User: The target is a bacterial tetratricopeptide repeat protein.

Target sequence: MAQLSDEAHNRIQILCKMGDSLAKQGQYPAALQQYWAAWDLLPEPQTDWEAATWVLAAIGDANFLGGDYVAGRDNLSMAMHCPNAIGNPFLHLRLGQCQFELGNLERAADELARAYMGGRSDIFEGADKYFAFLKTRLQPPPGGW

Starting binder: SLVERLREFLDLPGDNFSIEDFREFVREVAREDDGDEDFDEEELRDILREIITKIAEDAWEASDEELIRRIIESYVEEFLEEIKR

Predicted complex (target, then binder):
């Protein structure tokens, strides 16, 4: 697997840290500007880099928190095709949340079940609405949720 | 063989392994430079299904709901494509 230069990697991390700070303040359009600037630093094809996965995850998170569920669904779906994404419970949680808000309840149940499979109940901390929805679609395990 | 090394995942000490744990195991197996061996795709699907089924059953303790079966088969194909890459 090809490696980013130390310079490119560091610049991407700085931009993502700035985006994270803005997102914590609820400034999602500004956070997204920083994350997309980080994305633009990835050599083409951008989806081949390990950093692509967590940059798109940050973008999708900000899309969701900012209420743009279409963008969140699209960007998180793209992250699933990037390195080391298979089974990532955070990606599945956010994608499931976006699908739920879009009314795609079968897809939402699929993604949220995958999130539970990897992160169990702990990943749903702060996401009670979506865990309650998942519980309507699955029988509880014998030992409980 | 590739199948034999993947089967070793089932023998690891512990329980409640995740899809991410298996992903990292697959990464380690691929790193061992076994790329000049032919593999039987059906046999690979079978071991992937066995492993992913166990992961799913650990999460839901033998749940057999259709949603879970579909997720298992989806992961089988995702790992197959990753391995063939």
């Amino acid at each position: 697997m090809a490696q980013l230069s130390d310079e490119a990697h560091n610049r991407i991390q700085i931009l993502c840290k700035m985006g994270d700070s803005l997102a914590k303040q609820g400034q999602y359009p500004a956070a997204l500007q920083q994350y997309w600037a980080a994305w633009d630093l990835l050599p083409e094809p951008q989806t081949d880099w390990e950093a692509a996965t967590w940059v798109l995850a940050a973008i999708g998170d900000a899309n969701f928190l900012g209420g743009d569920y279409v963008a969140g669904r699209d960007n998180l779906s793209m992250a699933m095709h990037c390195p080391n994404a298979i089974g990532n419970p955070f990606l599945h949680l956010r994608l499931g949340q976006c699908q739920f808000e879009l009314g795609n309840l079968e897809r939402a149940a699929d993604e949220l079940a995958r999130a539970y499979m990897g992160g169990r109940s702990d990943i749903f901390e702060g996401a009670d609405k979506y865990f309650a929805f998942l519980k309507t679609r699955l029988q509880p395990p014998p030992g409980g949720w | 063989s590739l199948v034999e090394r993947l089967r070793e995942f089932l023998d690891l000490p512990g329980d409640n392994f995740s899809i991410e744990d298996f992903r990292e195991f697959v990464r380690e197996v691929a790193r061992e430079d076994d790329g000049d061996e032919d593999f039987d795709e059906e046999e690979l699907r079978d071991i992937l299904r066995e492993i992913i089924t166990k992961i799913a059953e650990d999460a839901w303790e033998a749940s057999d709901e259709e949603l879970i079966r579909r997720i298992i088969e989806s992961y089988v194909e995702e790992f197959l494509e990753e391995i063939k890459r």

All structures here, and all verdicts on binding, are computed rather than measured.

In the binder, Glu65 rests on target Leu138 and Gln139 and hydrogen-bonds to the latter's backbone, while Glu78 forms a salt bridge with target Arg114. Would E65L with E78S help or hurt the interaction?

Expert: Hurt, and badly, according to the prediction. The mutant has no reliable bound arrangement. Leucine's side chain cannot hydrogen-bond and serine cannot form a salt bridge, so either loss could be responsible. The starting design remains the reference.

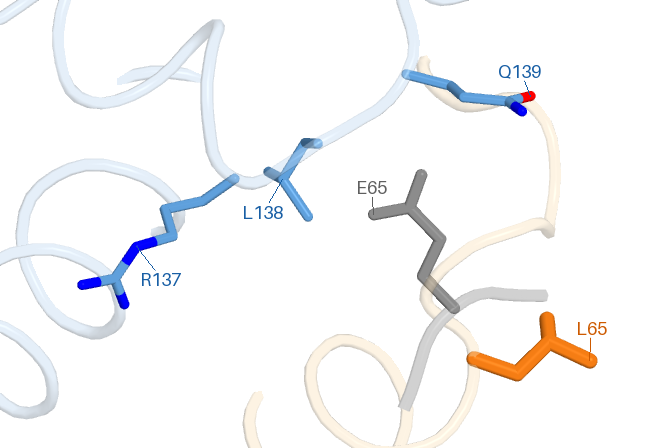
E65L beside target Arg137, Leu138 and Gln139, with the old side chain in gray, the new one in orange and target residues in blue. Throughout, dashed lines are the polar contacts of just the one model drawn; the text counts only contacts that most of the models share.

User: Binder Ser18 grazes target Gly118, and binder Glu61 lies against target Pro142, both from loops. Evaluate S18A with E61G: better binder, worse binder, or equivalent?

Expert: A much worse predicted binder, which cannot be placed on the target with confidence. Glycine removes a contacting side chain and may loosen the loop, though its effect cannot be separated from that of S18A.

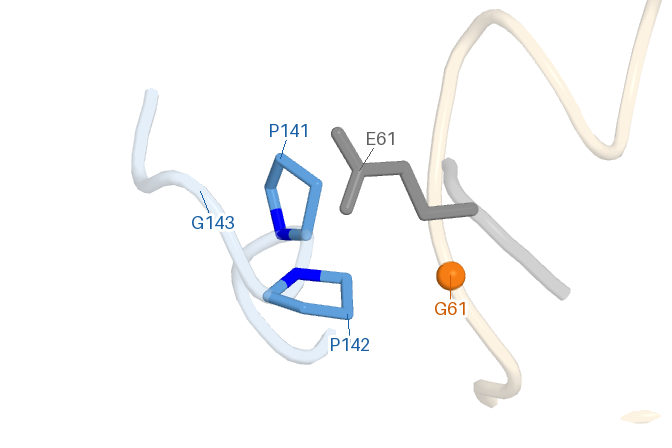
E61G, with the mutant laid onto the reference's pose, near target Pro141, Pro142 and Gly143.

User: On binder helix 2, Glu20 touches target Gly87, Asn88 and Pro89, and Arg27 pairs with target Glu50. Is E20I with R27F likely to harm binding?

Expert: Yes, likely harmful. Ile20 keeps target Gly87 and Pro89 but loses Asn88, and Phe27 finds no lasting partner. New contacts elsewhere, including a salt bridge from binder Arg70 to target Glu106, apparently fail to make up for replacing two charged side chains with hydrophobic ones.

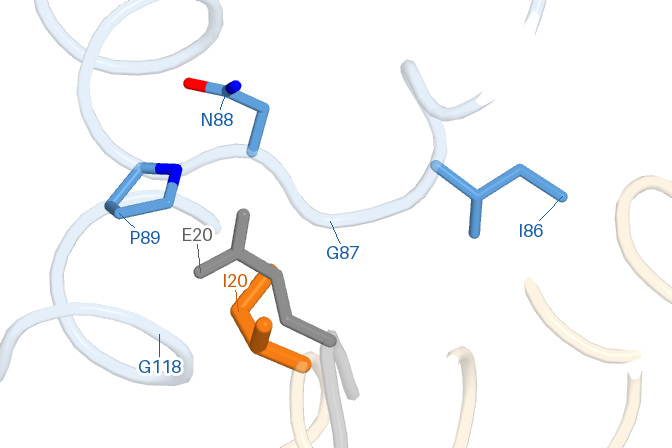
E20I beside the target loop from Ile86 to Pro89.

User: On binder helix 4, Ile71 leans against target Arg114, the salt-bridge partner of binder Glu78. After I71F with E78D, does the binder bind more or less avidly?

Expert: Far less avidly, the prediction suggests, and no dependable complex emerges. Phenylalanine may crowd the arginine, while aspartate keeps the charge but may be too short to reach it.

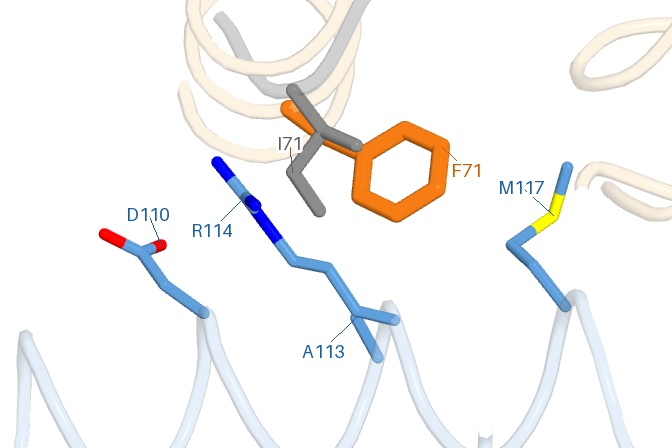
I71F among target Asp110, Ala113, Arg114 and Met117.

User: Binder Glu20 meets the target's Gly87 to Pro89 stretch, and binder Glu61 meets target Pro142. Comment on whether E20D with E61A favours or disfavours binding.

Expert: It strongly disfavours predicted binding. The mutant's placement is too uncertain to read contacts from. Both side chains get shorter, which could cost packing against two separate target loops.

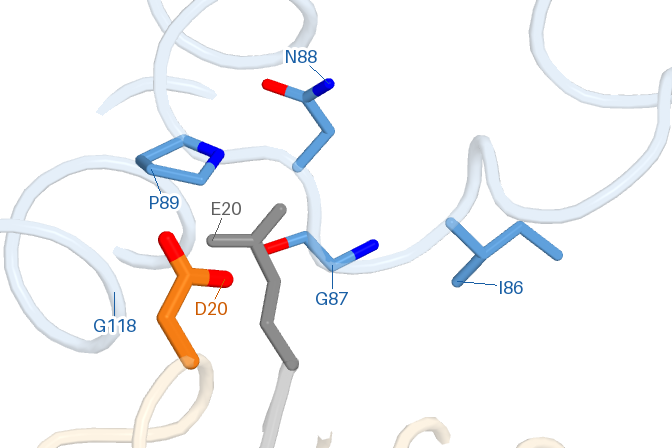
E20D near target Gly87, Asn88 and Pro89.

User: E65K alone replaces the binder glutamate that contacts target Leu138 and Gln139. Which binds more tightly, this mutant or the reference?

Expert: The reference, by a wide computed margin. Lys65 makes no persistent contact with the target, so both the packing and the backbone hydrogen bond are gone. This single mutation suggests that glutamate's shape or charge matters in this loop.

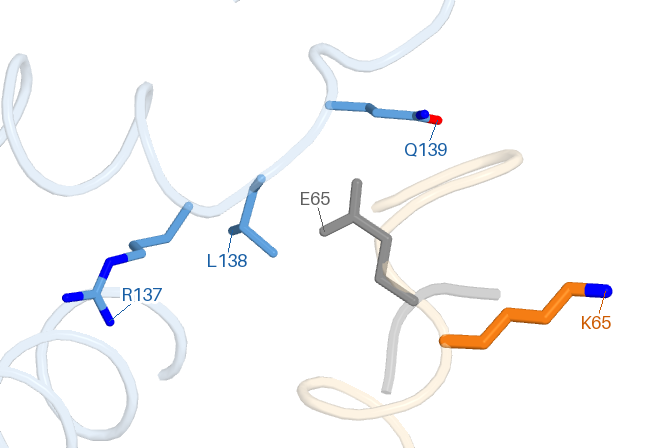
E65K next to target Arg137, Leu138 and Gln139.

User: Binder Arg70 has no stable target partner, while its neighbour Ile71 touches target Arg114. Would R70Y with I71W help or hurt?

Expert: The pair is predicted to hurt severely, leaving no convincing docked arrangement. A large aromatic at binder position 71 again accompanies a steep decline, hinting at limited room, although neither mutant tests it alone.

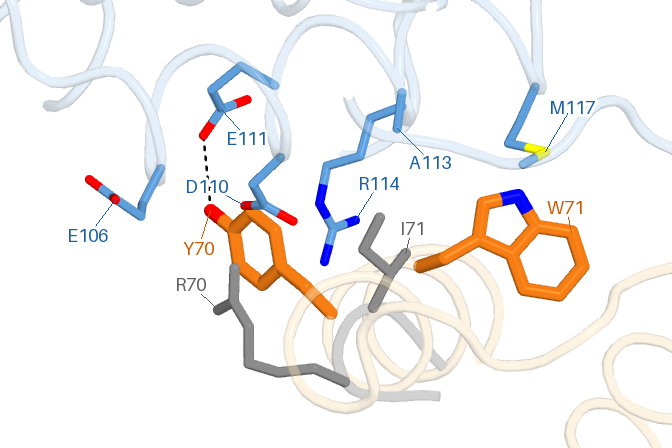
I71W and R70Y facing target Glu106, Asp110, Arg114 and Met117.

User: Binder Pro13 sits in a loop without regular target contact, and Trp60, on helix 3, nestles among target Ala113, Tyr116, Met117 and Leu138. Evaluate P13L with W60F: better, worse, or equivalent?

Expert: A much better predicted binder, so both mutations enter the reference. Phe60 touches the same residues, Leu13 stays out of contact, and binder Asp58 gains a salt bridge with target Arg120. The smaller ring may settle more comfortably into this hydrophobic patch, but an indirect contribution from Leu13 cannot be excluded.

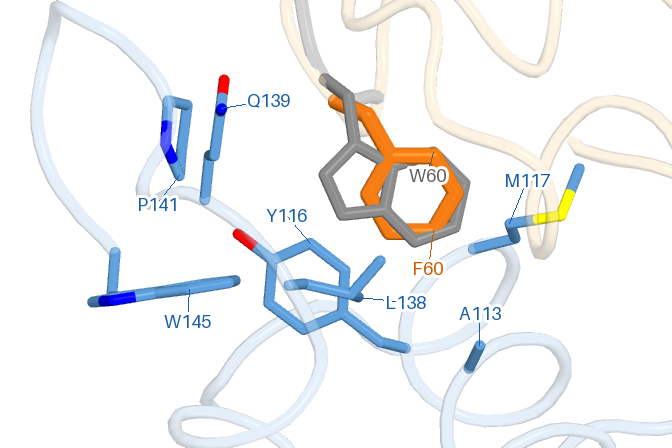
W60F among target Ala113, Tyr116, Met117 and Leu138.

User: Binder Glu61 now touches target Pro141 and Pro142 and hydrogen-bonds to the Gly143 backbone. Binder Tyr75 spans target Ile86, Gly87, Arg114 and Met117 and hydrogen-bonds to His92. Is E61I with Y75Q likely to be harmful?

Expert: Yes, likely very harmful. Gln75 retains only target Arg114, and Ile61 moves to target Gln139, with a bond between their backbones. The whole binder shifts, and its Ile19 loses target Ile86 and Gly87. Tyrosine's ring plausibly bridges the target's loop and helix in a way glutamine cannot, though E61I may share the blame.

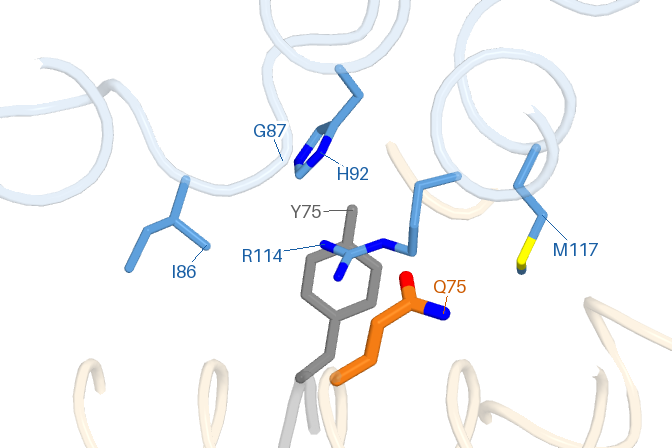
Y75Q with target Ile86, Gly87, His92, Arg114 and Met117.

User: F60H changes the binder ring lying on target Ala113, Tyr116, Met117 and Leu138. Does this mutant bind more or less avidly?

Expert: Much less avidly, as modelled. His60 keeps only target Leu138. Binder Glu61 also loses target Pro141 and Gly143, although binder Ser63 picks up target Gln139. Histidine is probably too polar for the hydrophobic patch and leaves it poorly covered.

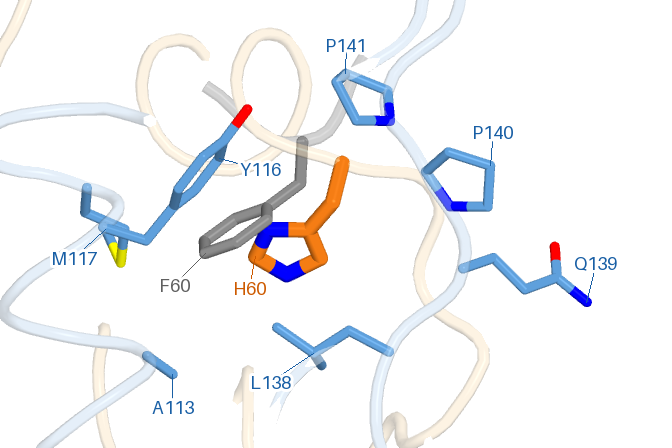
F60H near target Ala113, Tyr116, Met117 and Leu138.

User: In the current reference, binder Arg27 only brushes target Glu50 and Asn84. Does R27F alone favour or disfavour binding?

Expert: It does neither in the prediction, so Arg27 stays. Phe27 merely skims target Met1, apparently trading one marginal contact for another. This casts suspicion on E20I in the earlier pair, although the reference has since changed.

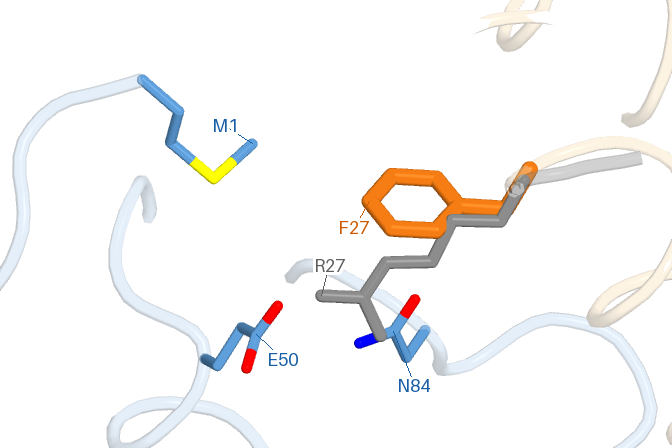
R27F near target Met1, Glu50 and Asn84.

User: Binder Phe17 is a loop residue with no consistent target contact, and Ala59, on helix 3, tucks against target Met117 and Arg120. Compare the F17M and A59E double mutant with the reference: which binds more tightly?

Expert: The reference is expected to, by far. No trustworthy binding mode appears for the mutant. Glutamate may be too large and charged for alanine's snug position, or replacing Phe17 may disturb the binder's own fold.

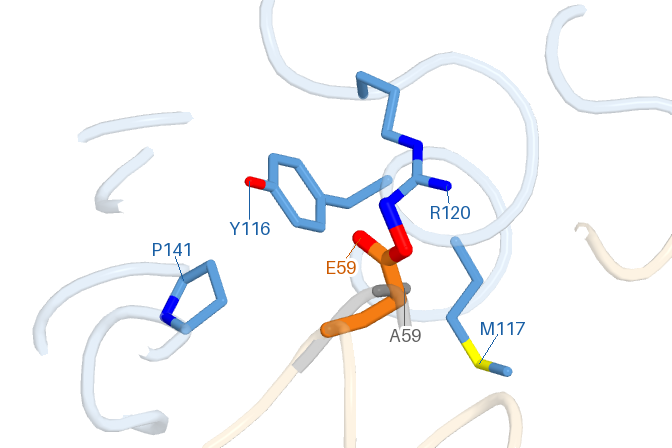
A59E beside target Tyr116, Met117, Arg120 and Pro141.

User: Ile19, on binder helix 2, contacts target Ile86, Gly87 and Met117. Would I19M help or hurt?

Expert: It helps predicted binding, and Met19 joins the reference. It lies on target Met117 and Gly118. Binder Arg23 moves its packing from target Asn84 and Ile86 to Gly87 and Asn88, and binder Ile55 gains target Met117. Flexible, unbranched methionine may let the surrounding side chains fit together better.

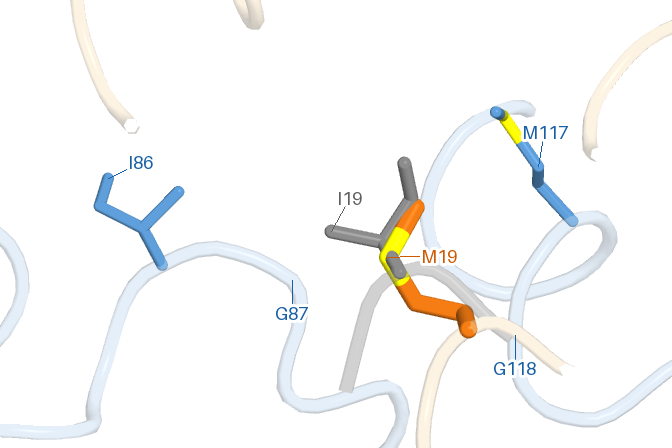
I19M with target Ile86, Gly87, Met117 and Gly118.

User: Binder Arg23 also hydrogen-bonds to the backbone of target Asn84 and Ile86. The binder's terminal Arg85 bonds to the backbone of target His81 and touches Pro83. Evaluate R23N with R85M: better, worse, or equivalent?

Expert: A far worse binder, by prediction. Asn23 keeps only the bond to target Ile86, Met85 has no settled contact, and the salt bridge the reference now makes from Arg27 to target Glu50 disappears. Arginine's reach and multiple hydrogen-bond donors probably suit these backbone carbonyls, but which mutation costs more is unresolved.

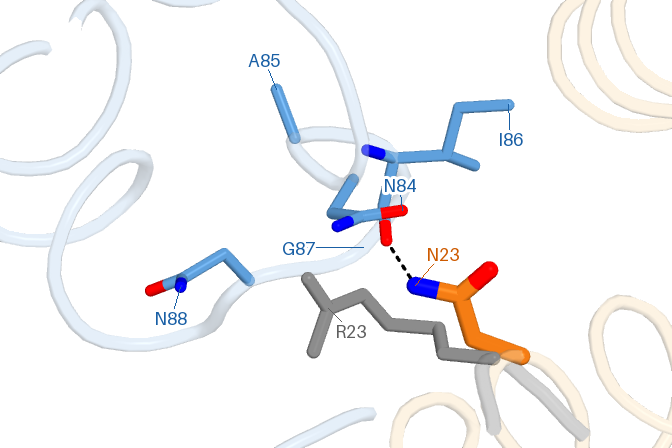
R23N along the target loop from Asn84 to Asn88.

User: Binder Glu65 still holds target Leu138 and Gln139, and binder Tyr75 still meets target Ile86, Gly87, His92, Arg114 and Met117. Is E65N with Y75V likely to be harmful?

Expert: Yes, a large loss is predicted. Asn65 hardly reaches target Arg137 and Leu138, Val75 touches only target Arg114, and binder Ser74 loses its hydrogen bond to that arginine. Both replacements look too short for their sites, and valine also lacks the hydroxyl that engages target His92.

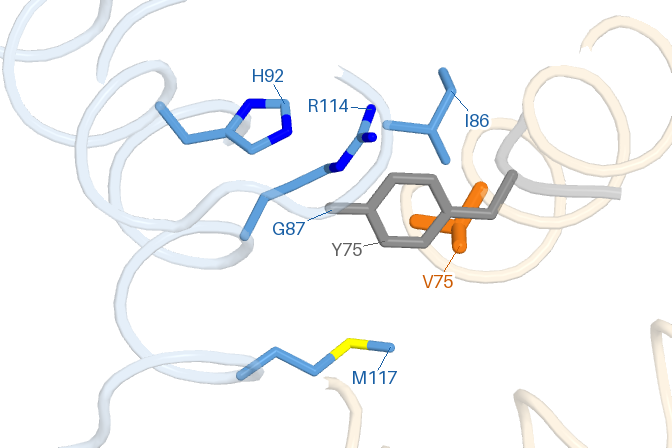
Y75V among target Ile86, Gly87, His92, Arg114 and Met117.

User: Binder Phe60 covers the hydrophobic patch around target Met117, and binder Glu61 contacts target Pro141 to Gly143. After F60R with E61M, is binding more or less avid?

Expert: Apparently neither; computed binding is about the same, and the reference stands. The two positions swap roles. Met61 takes over target Ala113, Tyr116 and Met117, while Arg60 rests on target Pro141 and bonds to the backbone of Pro142 and Gly144. Keeping the patch under a hydrophobic side chain may explain the tolerance, even though binder Asp58 loses its salt bridge.

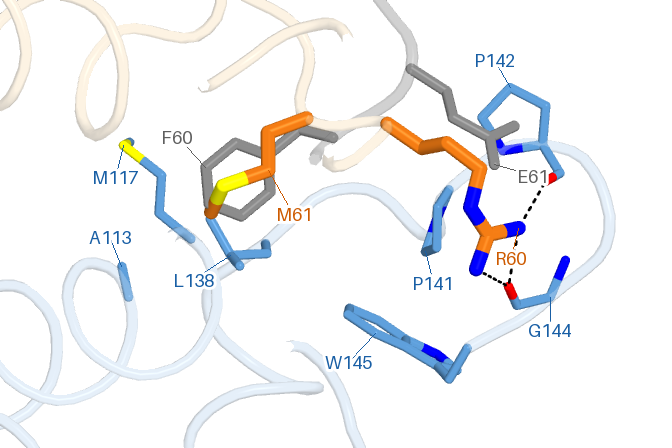
F60R and E61M near target Ala113, Met117, Pro141, Pro142 and Gly144.

User: Binder Arg27 pairs with target Glu50 and touches Asn84, while Leu67, on binder helix 4, sits against target Ala109, Asp110 and Leu138. Comment on whether R27H with L67I favours or disfavours binding.

Expert: It is predicted to do neither, so neither mutation is kept. His27 hydrogen-bonds to target Glu50 and still touches Asn84, and Ile67 keeps leucine's partners. Some contacts rearrange elsewhere, but each replacement seems to do much the same job as the original.

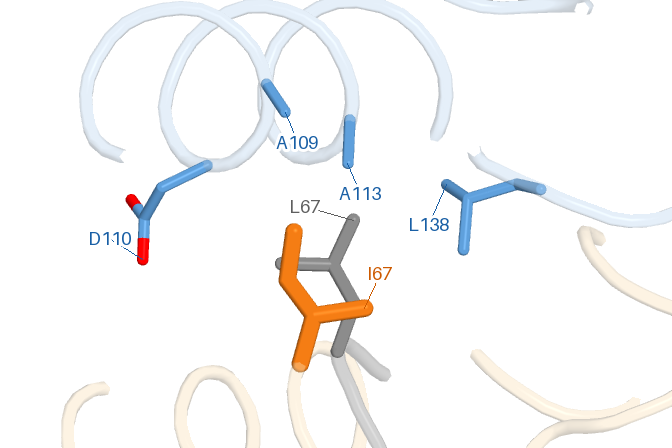
L67I beside target Ala109, Asp110, Ala113 and Leu138.

User: Which design comes out best overall?

Expert: The one carrying P13L, W60F and I19M. It is predicted to bind far better than the starting design, and its interface is modelled with confidence.

Final binder: SLVERLREFLDLLGDNFSMEDFREFVREVAREDDGDEDFDEEELRDILREIITKIAEDAFEASDEELIRRIIESYVEEFLEEIKR

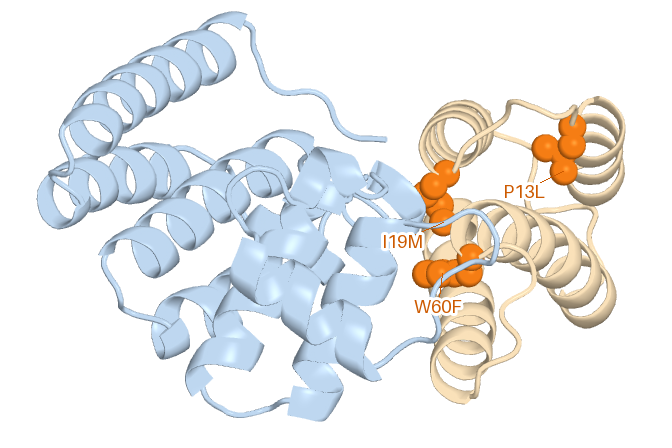
The final complex, with the target in pale blue, the binder in pale orange and the side chains changed by P13L, I19M and W60F as orange spheres.

User: What does this target want from a binder?

Expert: The predictions favour hydrophobic cover for target Ala113, Tyr116, Met117 and Leu138. Phenylalanine at binder position 60 supplies it, and methionine at 61 can largely substitute when 60 is arginine. Nearby, methionine does better than isoleucine at 19.

Around that patch, they favour side chains long enough to reach polar partners. The clearest case is binder Glu65, at the backbone of target Gln139. Evidence from paired mutations also supports binder Tyr75 at target His92, binder Glu78 at target Arg114, and binder Arg23 and Arg85 along the target backbone from His81 to Ile86. Binder position 27 is comparatively tolerant, and 67 appears to accept isoleucine as well as leucine.

In the binder, the predictions argue against histidine at 60 and lysine at 65. Less certainly, since these changes come only in pairs, they discourage large aromatics at 71, glutamate at 59, isoleucine or aspartate at 20, very small residues at 61, and shortening the polar side chains that surround the patch.